Editing a minibinder against an Imm50 family immunity protein

The target is an Imm50 family immunity protein from Streptomyces.

Target sequence: MNDSEKNWIGLLDNPELATRFFESAPDLSYCNLPSLQIDERGTELTLGIDLQRLPDKQIPEWGERKFNNFGFHLTFANLQDLDIEGWLYTPTQNIEMGRTHESRIRVEIYGEGVSVRFTAGAVKMTGGKAYRASSIP

Starting binder: GEETLRLSPNVDLESIFLTGEVVIFIFIFADGRRRRVVLPNRSGERGLTKLRIINPRGRALSRTLAREDIERIIAAVAQ

Structure prediction before any mutation:
């Protein structure tokens, strides 16, 4: 579980998109989680992630434009056992992801005021955009 | 506390959108009407109740909410 959390790119259906931006999987324990969207009828959950920093693989334009953040989404399909007890906008959340023995992905998000648990059949990365956030110190 | 809301066959939970500021529930009725309930995000507050929502297919989702927000959801799906 802990090792898969650090190398979550290996869980993706589309790891190639992530490797365009990351040499190694960024630690999701230092991310801001601005949004969570559930499509109940399609059994999908989309998690919005702001790294609050730039990814490893950068282009010079980002420095010139003073970009300081990178946002992307993880979309989980075939959602089961969803339990949401809280959701706060904080950069200290812990996200644990890993495969179960049944080849499903178990996800736990927890921290102060945050508790989300579910399993999914698949996960993919979507998006990937550097930008400047004024609230980052 | 914990409370259960079983949705009638005429209404289904379509989607939930959560941010740090708001929680939005969208319900869809058998006749095609949609009802949107916009609630404040109260995570971290005391005195919240865990609401378990069971849709017509028997699938359950849980969310902690203030009593007045639960009452807004119940009123919205009773139409």
């Amino acid at each position: 579980m802990n090792d898969s959390e650090k190398n979550w790119i290996g869980l993706l259906d589309n790891p190639e998109l992530a490797t365009r931006f990351f040499e190694s999987a960024p630690d999701l324990s230092y991310c801001n989680l601005p949004s969570l969207q559930i499509d109940e009828r399609g059994t999908e959950l989309t998690l919005g992630i702001d790294l609050q920093r730039l990814p490893d693989k950068q282009i010079p334009e980002w420095g010139e434009r003073k970009f300081n953040n990178f946002g992307f989404h993880l979309t989980f399909a075939n959602l089961q056992d969803l339990d949401i007890e809280g959701w706060l906008y904080t950069p200290t959340q812990n996200i644990e992801m890993g495969r179960t023995h049944e080849s499903r992905i178990r996800v736990e998000i927890y921290g102060e005021g945050v508790s989300v648990r579910f399993t999914a059949g698949a996960v993919k990365m979507t998006g990937g955009k550097a930008y400047r956030a004024s609230s980052i110190p | 506390g914990e409370e259960t809301l079983r949705l009638s066959p005429n209404v289904d939970l379509e989607s939930i959108f959560l941010t740090g500021e708001v929680v939005i529930f969208i319900f869809i009725f058998a006749d095609g009407r949609r009802r949107r309930v916009v609630l404040p995000n109260r995570s971290g507050e005391r005195g919240l109740t865990k609401l378990r929502i069971i849709n017509p297919r028997g699938r359950a989702l849980s969310r902690t909410l203030a009593r007045e927000d639960i009452e807004r959801i119940i009123a919205a799906v009773a139409q």

All structures and binding effects here are computed predictions, not lab measurements.

Round 1 tries T64S in the binder's sixth strand, where Thr64 rests against target Glu85 and hydrogen-bonds to its backbone. With T64S applied, predicted binding is maintained, and the starting design remains the incumbent. Serine loses the packing but keeps the hydrogen bond, which seems sufficient in this setting.

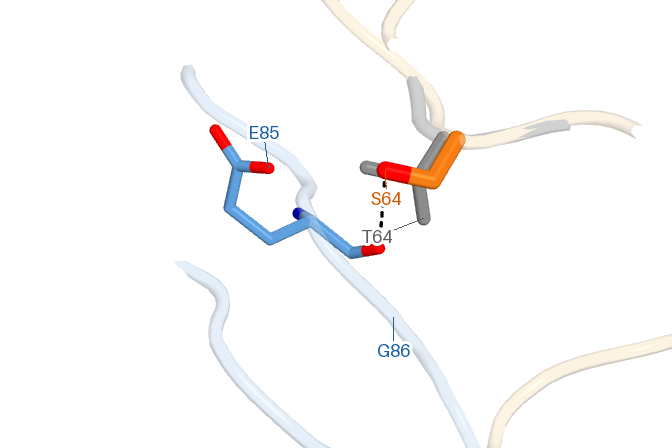
T64S near target Glu85 and Gly86, with the old side chain gray, the new one orange and target residues blue. Throughout, dashed lines are the polar contacts of just the one model drawn; the text counts only contacts that most of the models share.

Round 2 combines S15F and R59Q. Ser15, in the binder's second strand, grazes target Ile38, Asp39 and Glu40. Arg59, in the sixth, forms a salt bridge with target Glu40 and hydrogen-bonds to the Leu79 backbone. Relative to the incumbent, the pair makes a poorer predicted binder. No reliable pose emerges, so contacts cannot explain why.

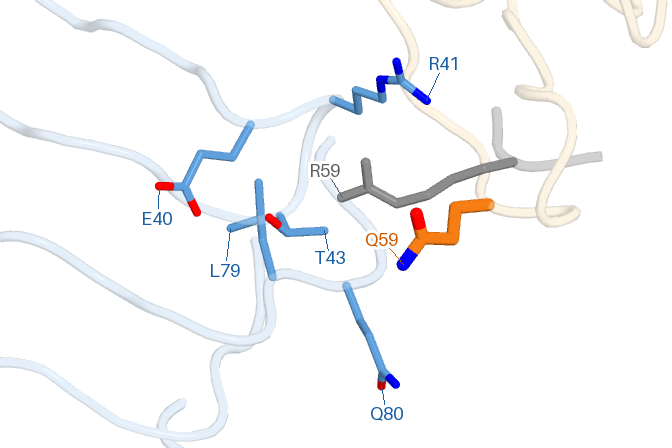
R59Q near target Glu40, Thr43 and Leu79.

Round 3 tries R57G, at a binder loop residue that brushes target Glu40 and Arg41. The variant is predicted to be an equally effective binder and is not kept. Glycine makes no lasting contact, suggesting that the arginine contributes little.

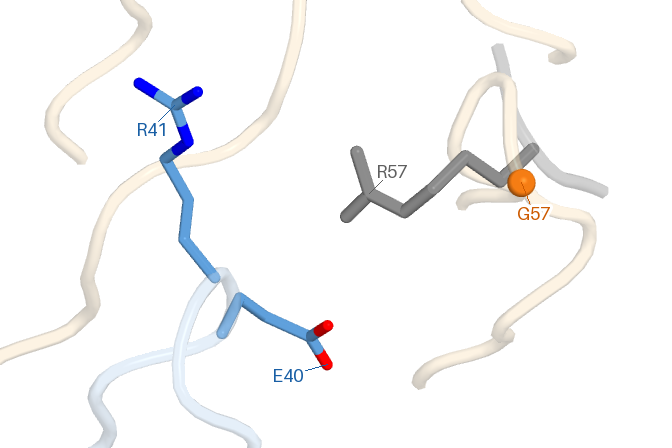
R57G near target Glu40 and Arg41.

Round 4 pairs I16K with L18F. Binder Ile16 and Leu18 make backbone hydrogen bonds and side-chain contacts with target Ile38 and Leu36 respectively, and Leu18 also touches target Trp87. This binder is expected to stick worse than the incumbent. Its pose is uncertain, though either a charge or a bulky ring could fit this hydrophobic patch poorly.

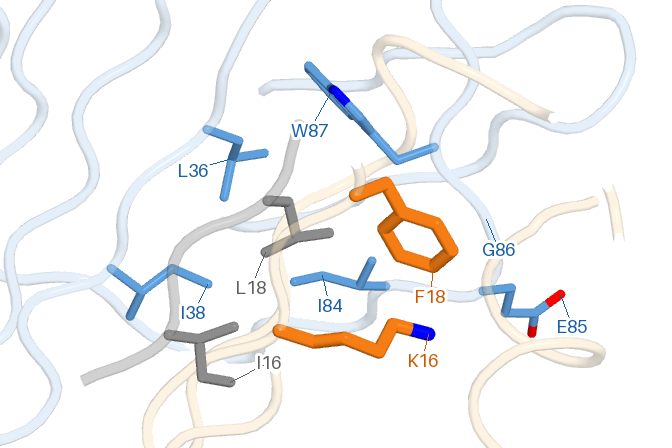
I16K and L18F laid onto the earlier pose, near target Leu36, Ile38, Ile84 and Trp87.

Round 5 tries E14L and F17L. Binder Glu14 pairs its backbone with target Glu40 and leans on Arg41, while binder Phe17 covers target Ser35 and Gln37. The prediction places the variant level with the incumbent, which stays. Leu14 preserves both interactions, so its predecessor's charge appears dispensable. Leu17 retains only Gln37, and binder Ile28 loses target Arg41.

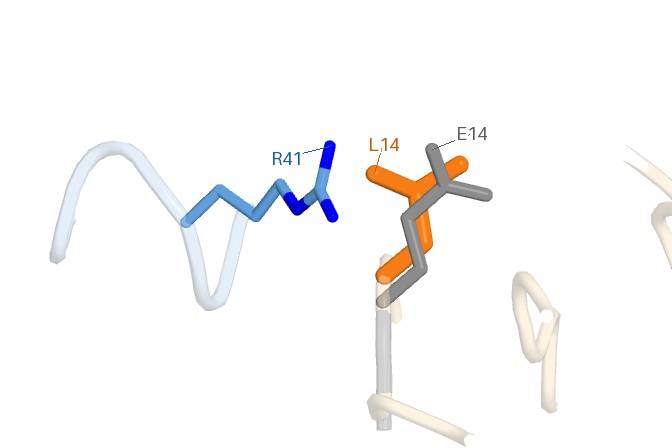
E14L near target Arg41.

Round 6 tries L18I alone, replacing the leucine that bonds to the backbone of target Leu36 and nestles against Leu36 and Trp87. Predicted binding is greatly enhanced, and this becomes the incumbent. Ile18 keeps those contacts and adds target Ile84. Branching closer to the backbone probably fits this hydrophobic patch better, and it also suits a strand.

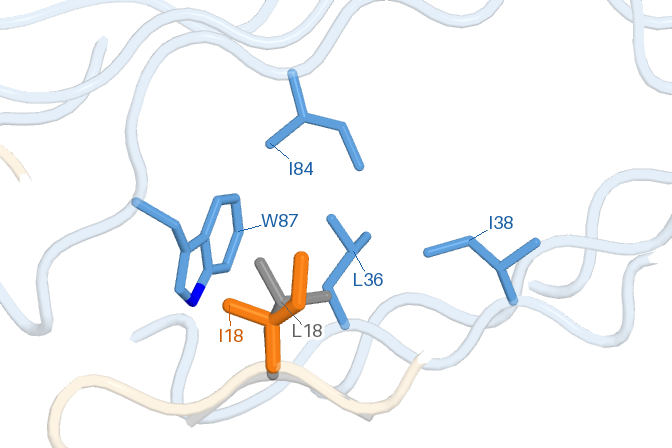
L18I near target Leu36, Ile38, Ile84 and Trp87.

Round 7 combines I28T and R59K. Ile28, in the binder's third strand, touches target Arg41, while binder Arg59 now contacts target Thr43 as well as Glu40 and Leu79. The edits make a poorer predicted binder than the incumbent. Thr28 has no stable contact. Lys59 bonds to the Arg41 backbone and touches target Gly42 and Thr43, but lacks the salt bridge, and binder Leu13 and Asn55 also lose Glu40. Either edit could be responsible.

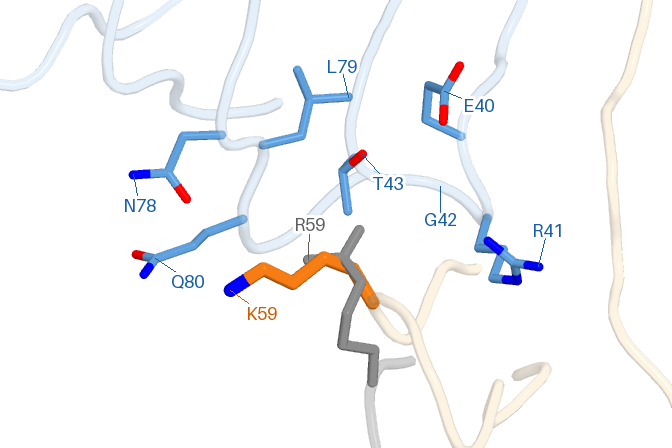
R59K near target Glu40, Arg41, Gly42, Thr43 and Leu79.

Round 8 tries S15A and S62G. Binder Ser15 skims target Gln37 through Glu40, while binder Ser62 pairs its backbone with target Leu82 and Ile84 and rests on Asp83. The variant is predicted to be a much weaker binder. Ala15 stays peripheral, Gly62 keeps the backbone bonds but loses Asp83, and binder Phe17 loses target Ser35. Glycine may loosen the strand, though its effect is not isolated.

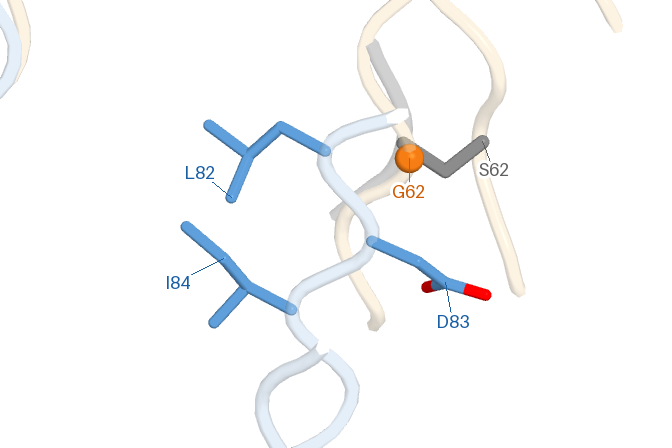
S62G near target Leu82, Asp83 and Ile84.

Round 9 pairs F17Y with R59L, changing the ring over target Ser35 and Gln37 and the arginine bridging to target Glu40. This binder is expected to stick worse than the incumbent. Tyr17 keeps the ring's contacts, but Leu59 touches only target Gly42, and binder Glu14 switches its backbone bond from Glu40 to Arg41. Losing the salt bridge may let this end of the interface slip.

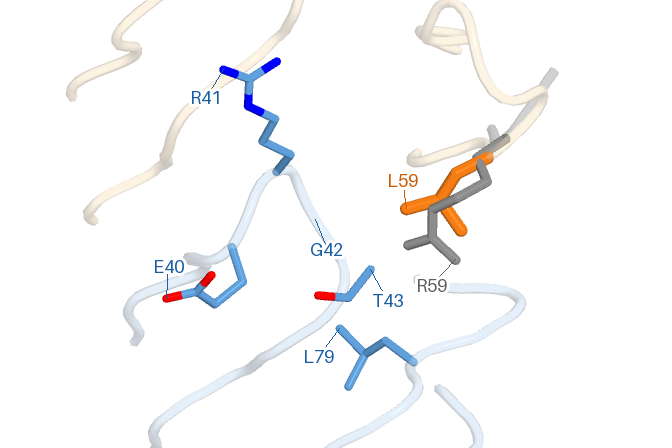
R59L near target Glu40, Arg41, Gly42, Thr43 and Leu79.

Round 10 tries T64S with Ile18 in place. Here binder Thr64 pairs its backbone with target Ile84 and lies against Glu85. The prediction puts the edit far below the incumbent. Ser64 only grazes both, and binder Ser62 loses target Leu82 and Asp83. Serine's weaker strand preference may let this stretch fray, although the neutral result in round 1 shows that any such cost depends on context.

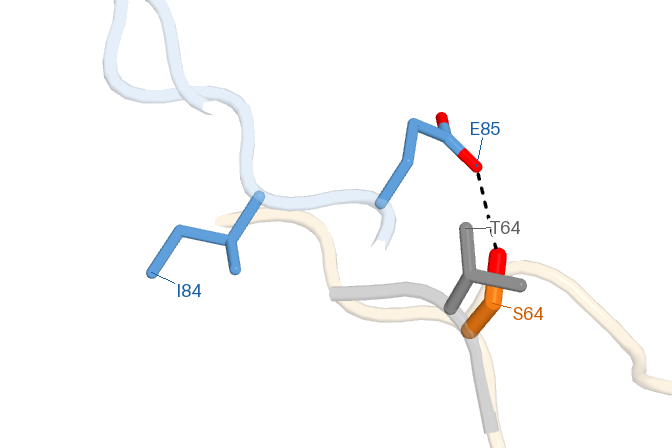
T64S near target Ile84 and Glu85.

Round 11 tries L13A in the second strand, where binder Leu13 lies against target Glu40. With L13A applied, predicted binding is sharply reduced. Ala13 touches target Arg41 instead, binder Glu14 and Ile28 lose their packing on Arg41, and binder Asn55 loses its bond to Glu40. Leucine probably helps hold these neighbors in position.

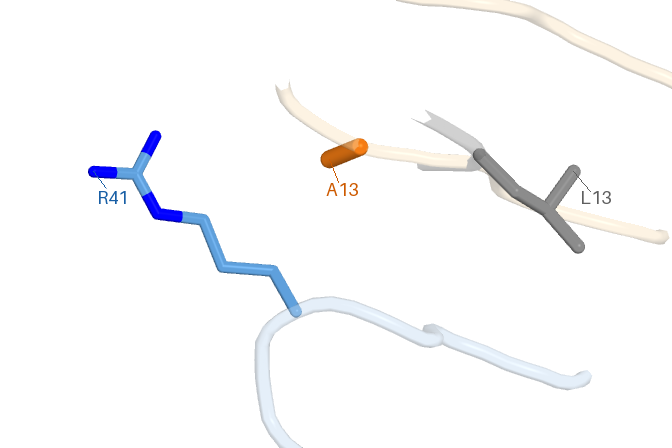
L13A near target Arg41, with the old binder laid onto the new pose.

Round 12 combines R59H and L61I. Binder Arg59 engages target Glu40, Thr43 and Leu79, and binder Leu61 touches target Leu82. The pair makes a poorer predicted binder than the incumbent. Ile61 keeps Leu82, but His59 finds no steady partner, and binder Glu14 again shifts its backbone bond to target Arg41. The resemblance to round 9 suggests that the missing arginine matters.

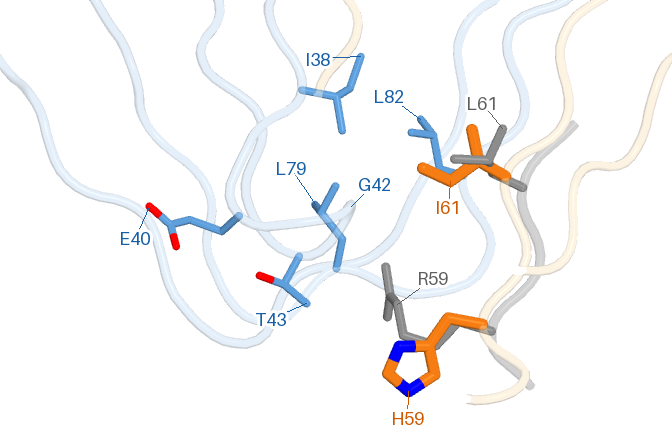
R59H and L61I near target Glu40, Thr43, Leu79 and Leu82.

Round 13 tries S15R and T64S. Binder Ser15 lightly contacts target Gln37 through Glu40, and binder Thr64 holds target Ile84 and Glu85. The variant is predicted to be a weaker binder. Arg15 settles against Gln37 and Ser64 hydrogen-bonds to Glu85, but binder Ser62 again loses target Leu82 and Asp83, which may outweigh those gains.

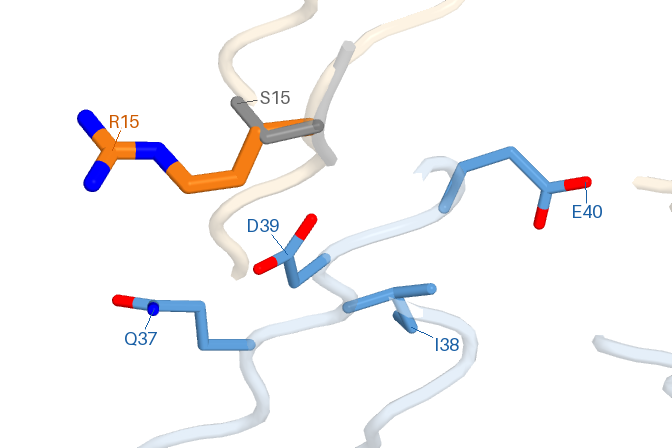
S15R near target Gln37, Ile38, Asp39 and Glu40.

Round 14 pairs E14S with F17I. Binder Glu14 contacts target Glu40 and Arg41, and binder Phe17 spans target Ser35 and Gln37. This binder is expected to stick far worse than the incumbent. There is no dependable pose to explain it. Since leucines are tolerated at both sites in round 5, side-chain shape may matter more than charge or aromaticity.

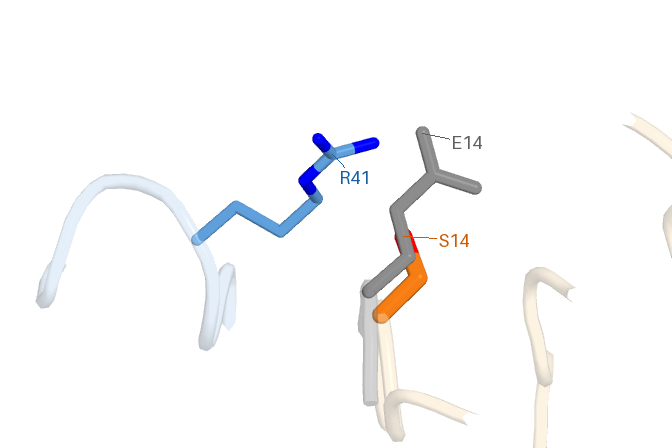
E14S near target Arg41.

Round 15 combines R63I and T64S. Binder Arg63 lies on target Ile84 and bonds to the Glu85 backbone, while binder Thr64 bonds to the Ile84 backbone and lies on Glu85. The prediction places the pair far above the incumbent, and both edits are carried forward. Ile63 keeps only the Ile84 contact, and Ser64 retains both of threonine's interactions. Only R63I separates this variant from round 10, so it accounts for the gain over that design. Isoleucine probably steadies the strand and gives Ile84 a more hydrophobic partner.

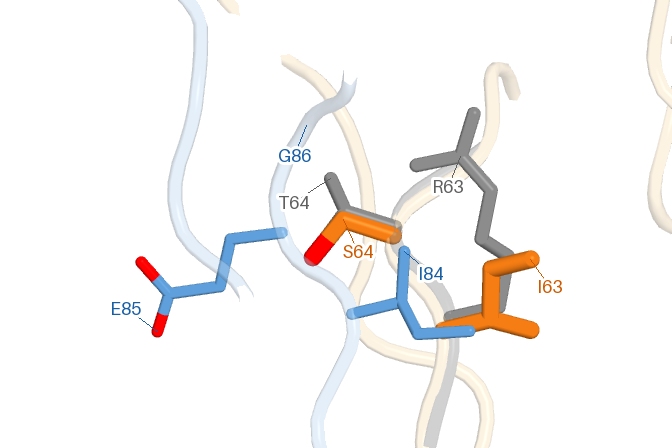
R63I and T64S near target Ile84, Glu85 and Gly86.

Round 16 tries L13Y, replacing the leucine against target Glu40. With L13Y applied, predicted binding is reduced. Tyr13 moves onto target Arg41 and Gly42, binder Glu14 loses its backbone bond to Glu40, and both Glu14 and binder Ile28 lose Arg41. Taken with round 11, this suggests that both smaller and larger side chains disturb the local fit.

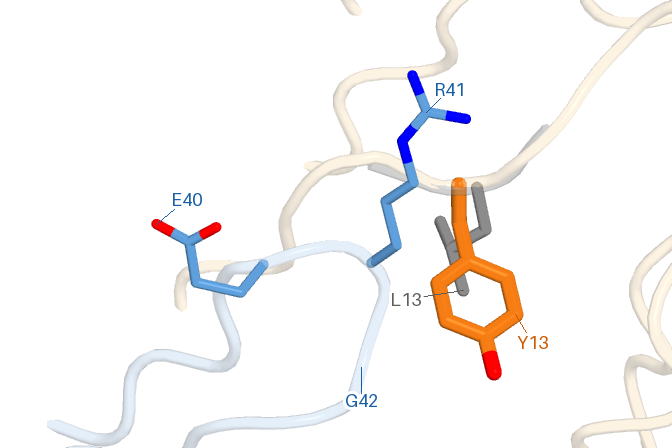
L13Y near target Glu40, Arg41 and Gly42.

The best design overall comes from round 15. It carries L18I, R63I and T64S, has a confidently modelled interface, and is predicted to bind far better than the start.

Final binder: GEETLRLSPNVDLESIFITGEVVIFIFIFADGRRRRVVLPNRSGERGLTKLRIINPRGRALSISLAREDIERIIAAVAQ

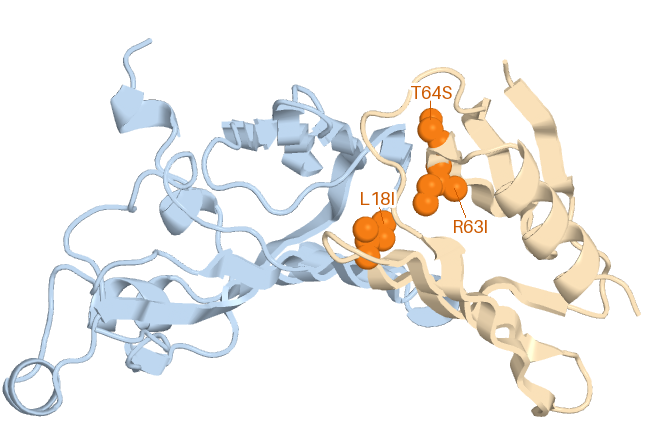
The final complex, with the target pale blue, the binder pale orange and side chains that differ from the start as orange spheres.

The predictions favor a binder that pairs two strands with the target backbone: positions 14, 16 and 18 with target Glu40, Ile38 and Leu36, and positions 62 and 64 with target Leu82 and Ile84. Isoleucine is favored at binder positions 18 and 63, both against target Ile84, alongside hydrophobic Ile16 and Leu61. Target Glu40 appears best served by binder Leu13 and Arg59, though every replacement of that arginine comes with a second edit. Binder Asp12 forms a salt bridge with target Arg41, and binder Lys50 with target Asp83 and Glu85, but neither is tested.

Glycine at binder position 57 and leucines at 14 and 17 appear tolerated in the starting design. The predictions disfavor alanine or tyrosine at 13, and the pairs I16K with L18F, S15A with S62G, and E14S with F17I. Once Ile18 is present, they favor Ser64 only in the company of Ile63.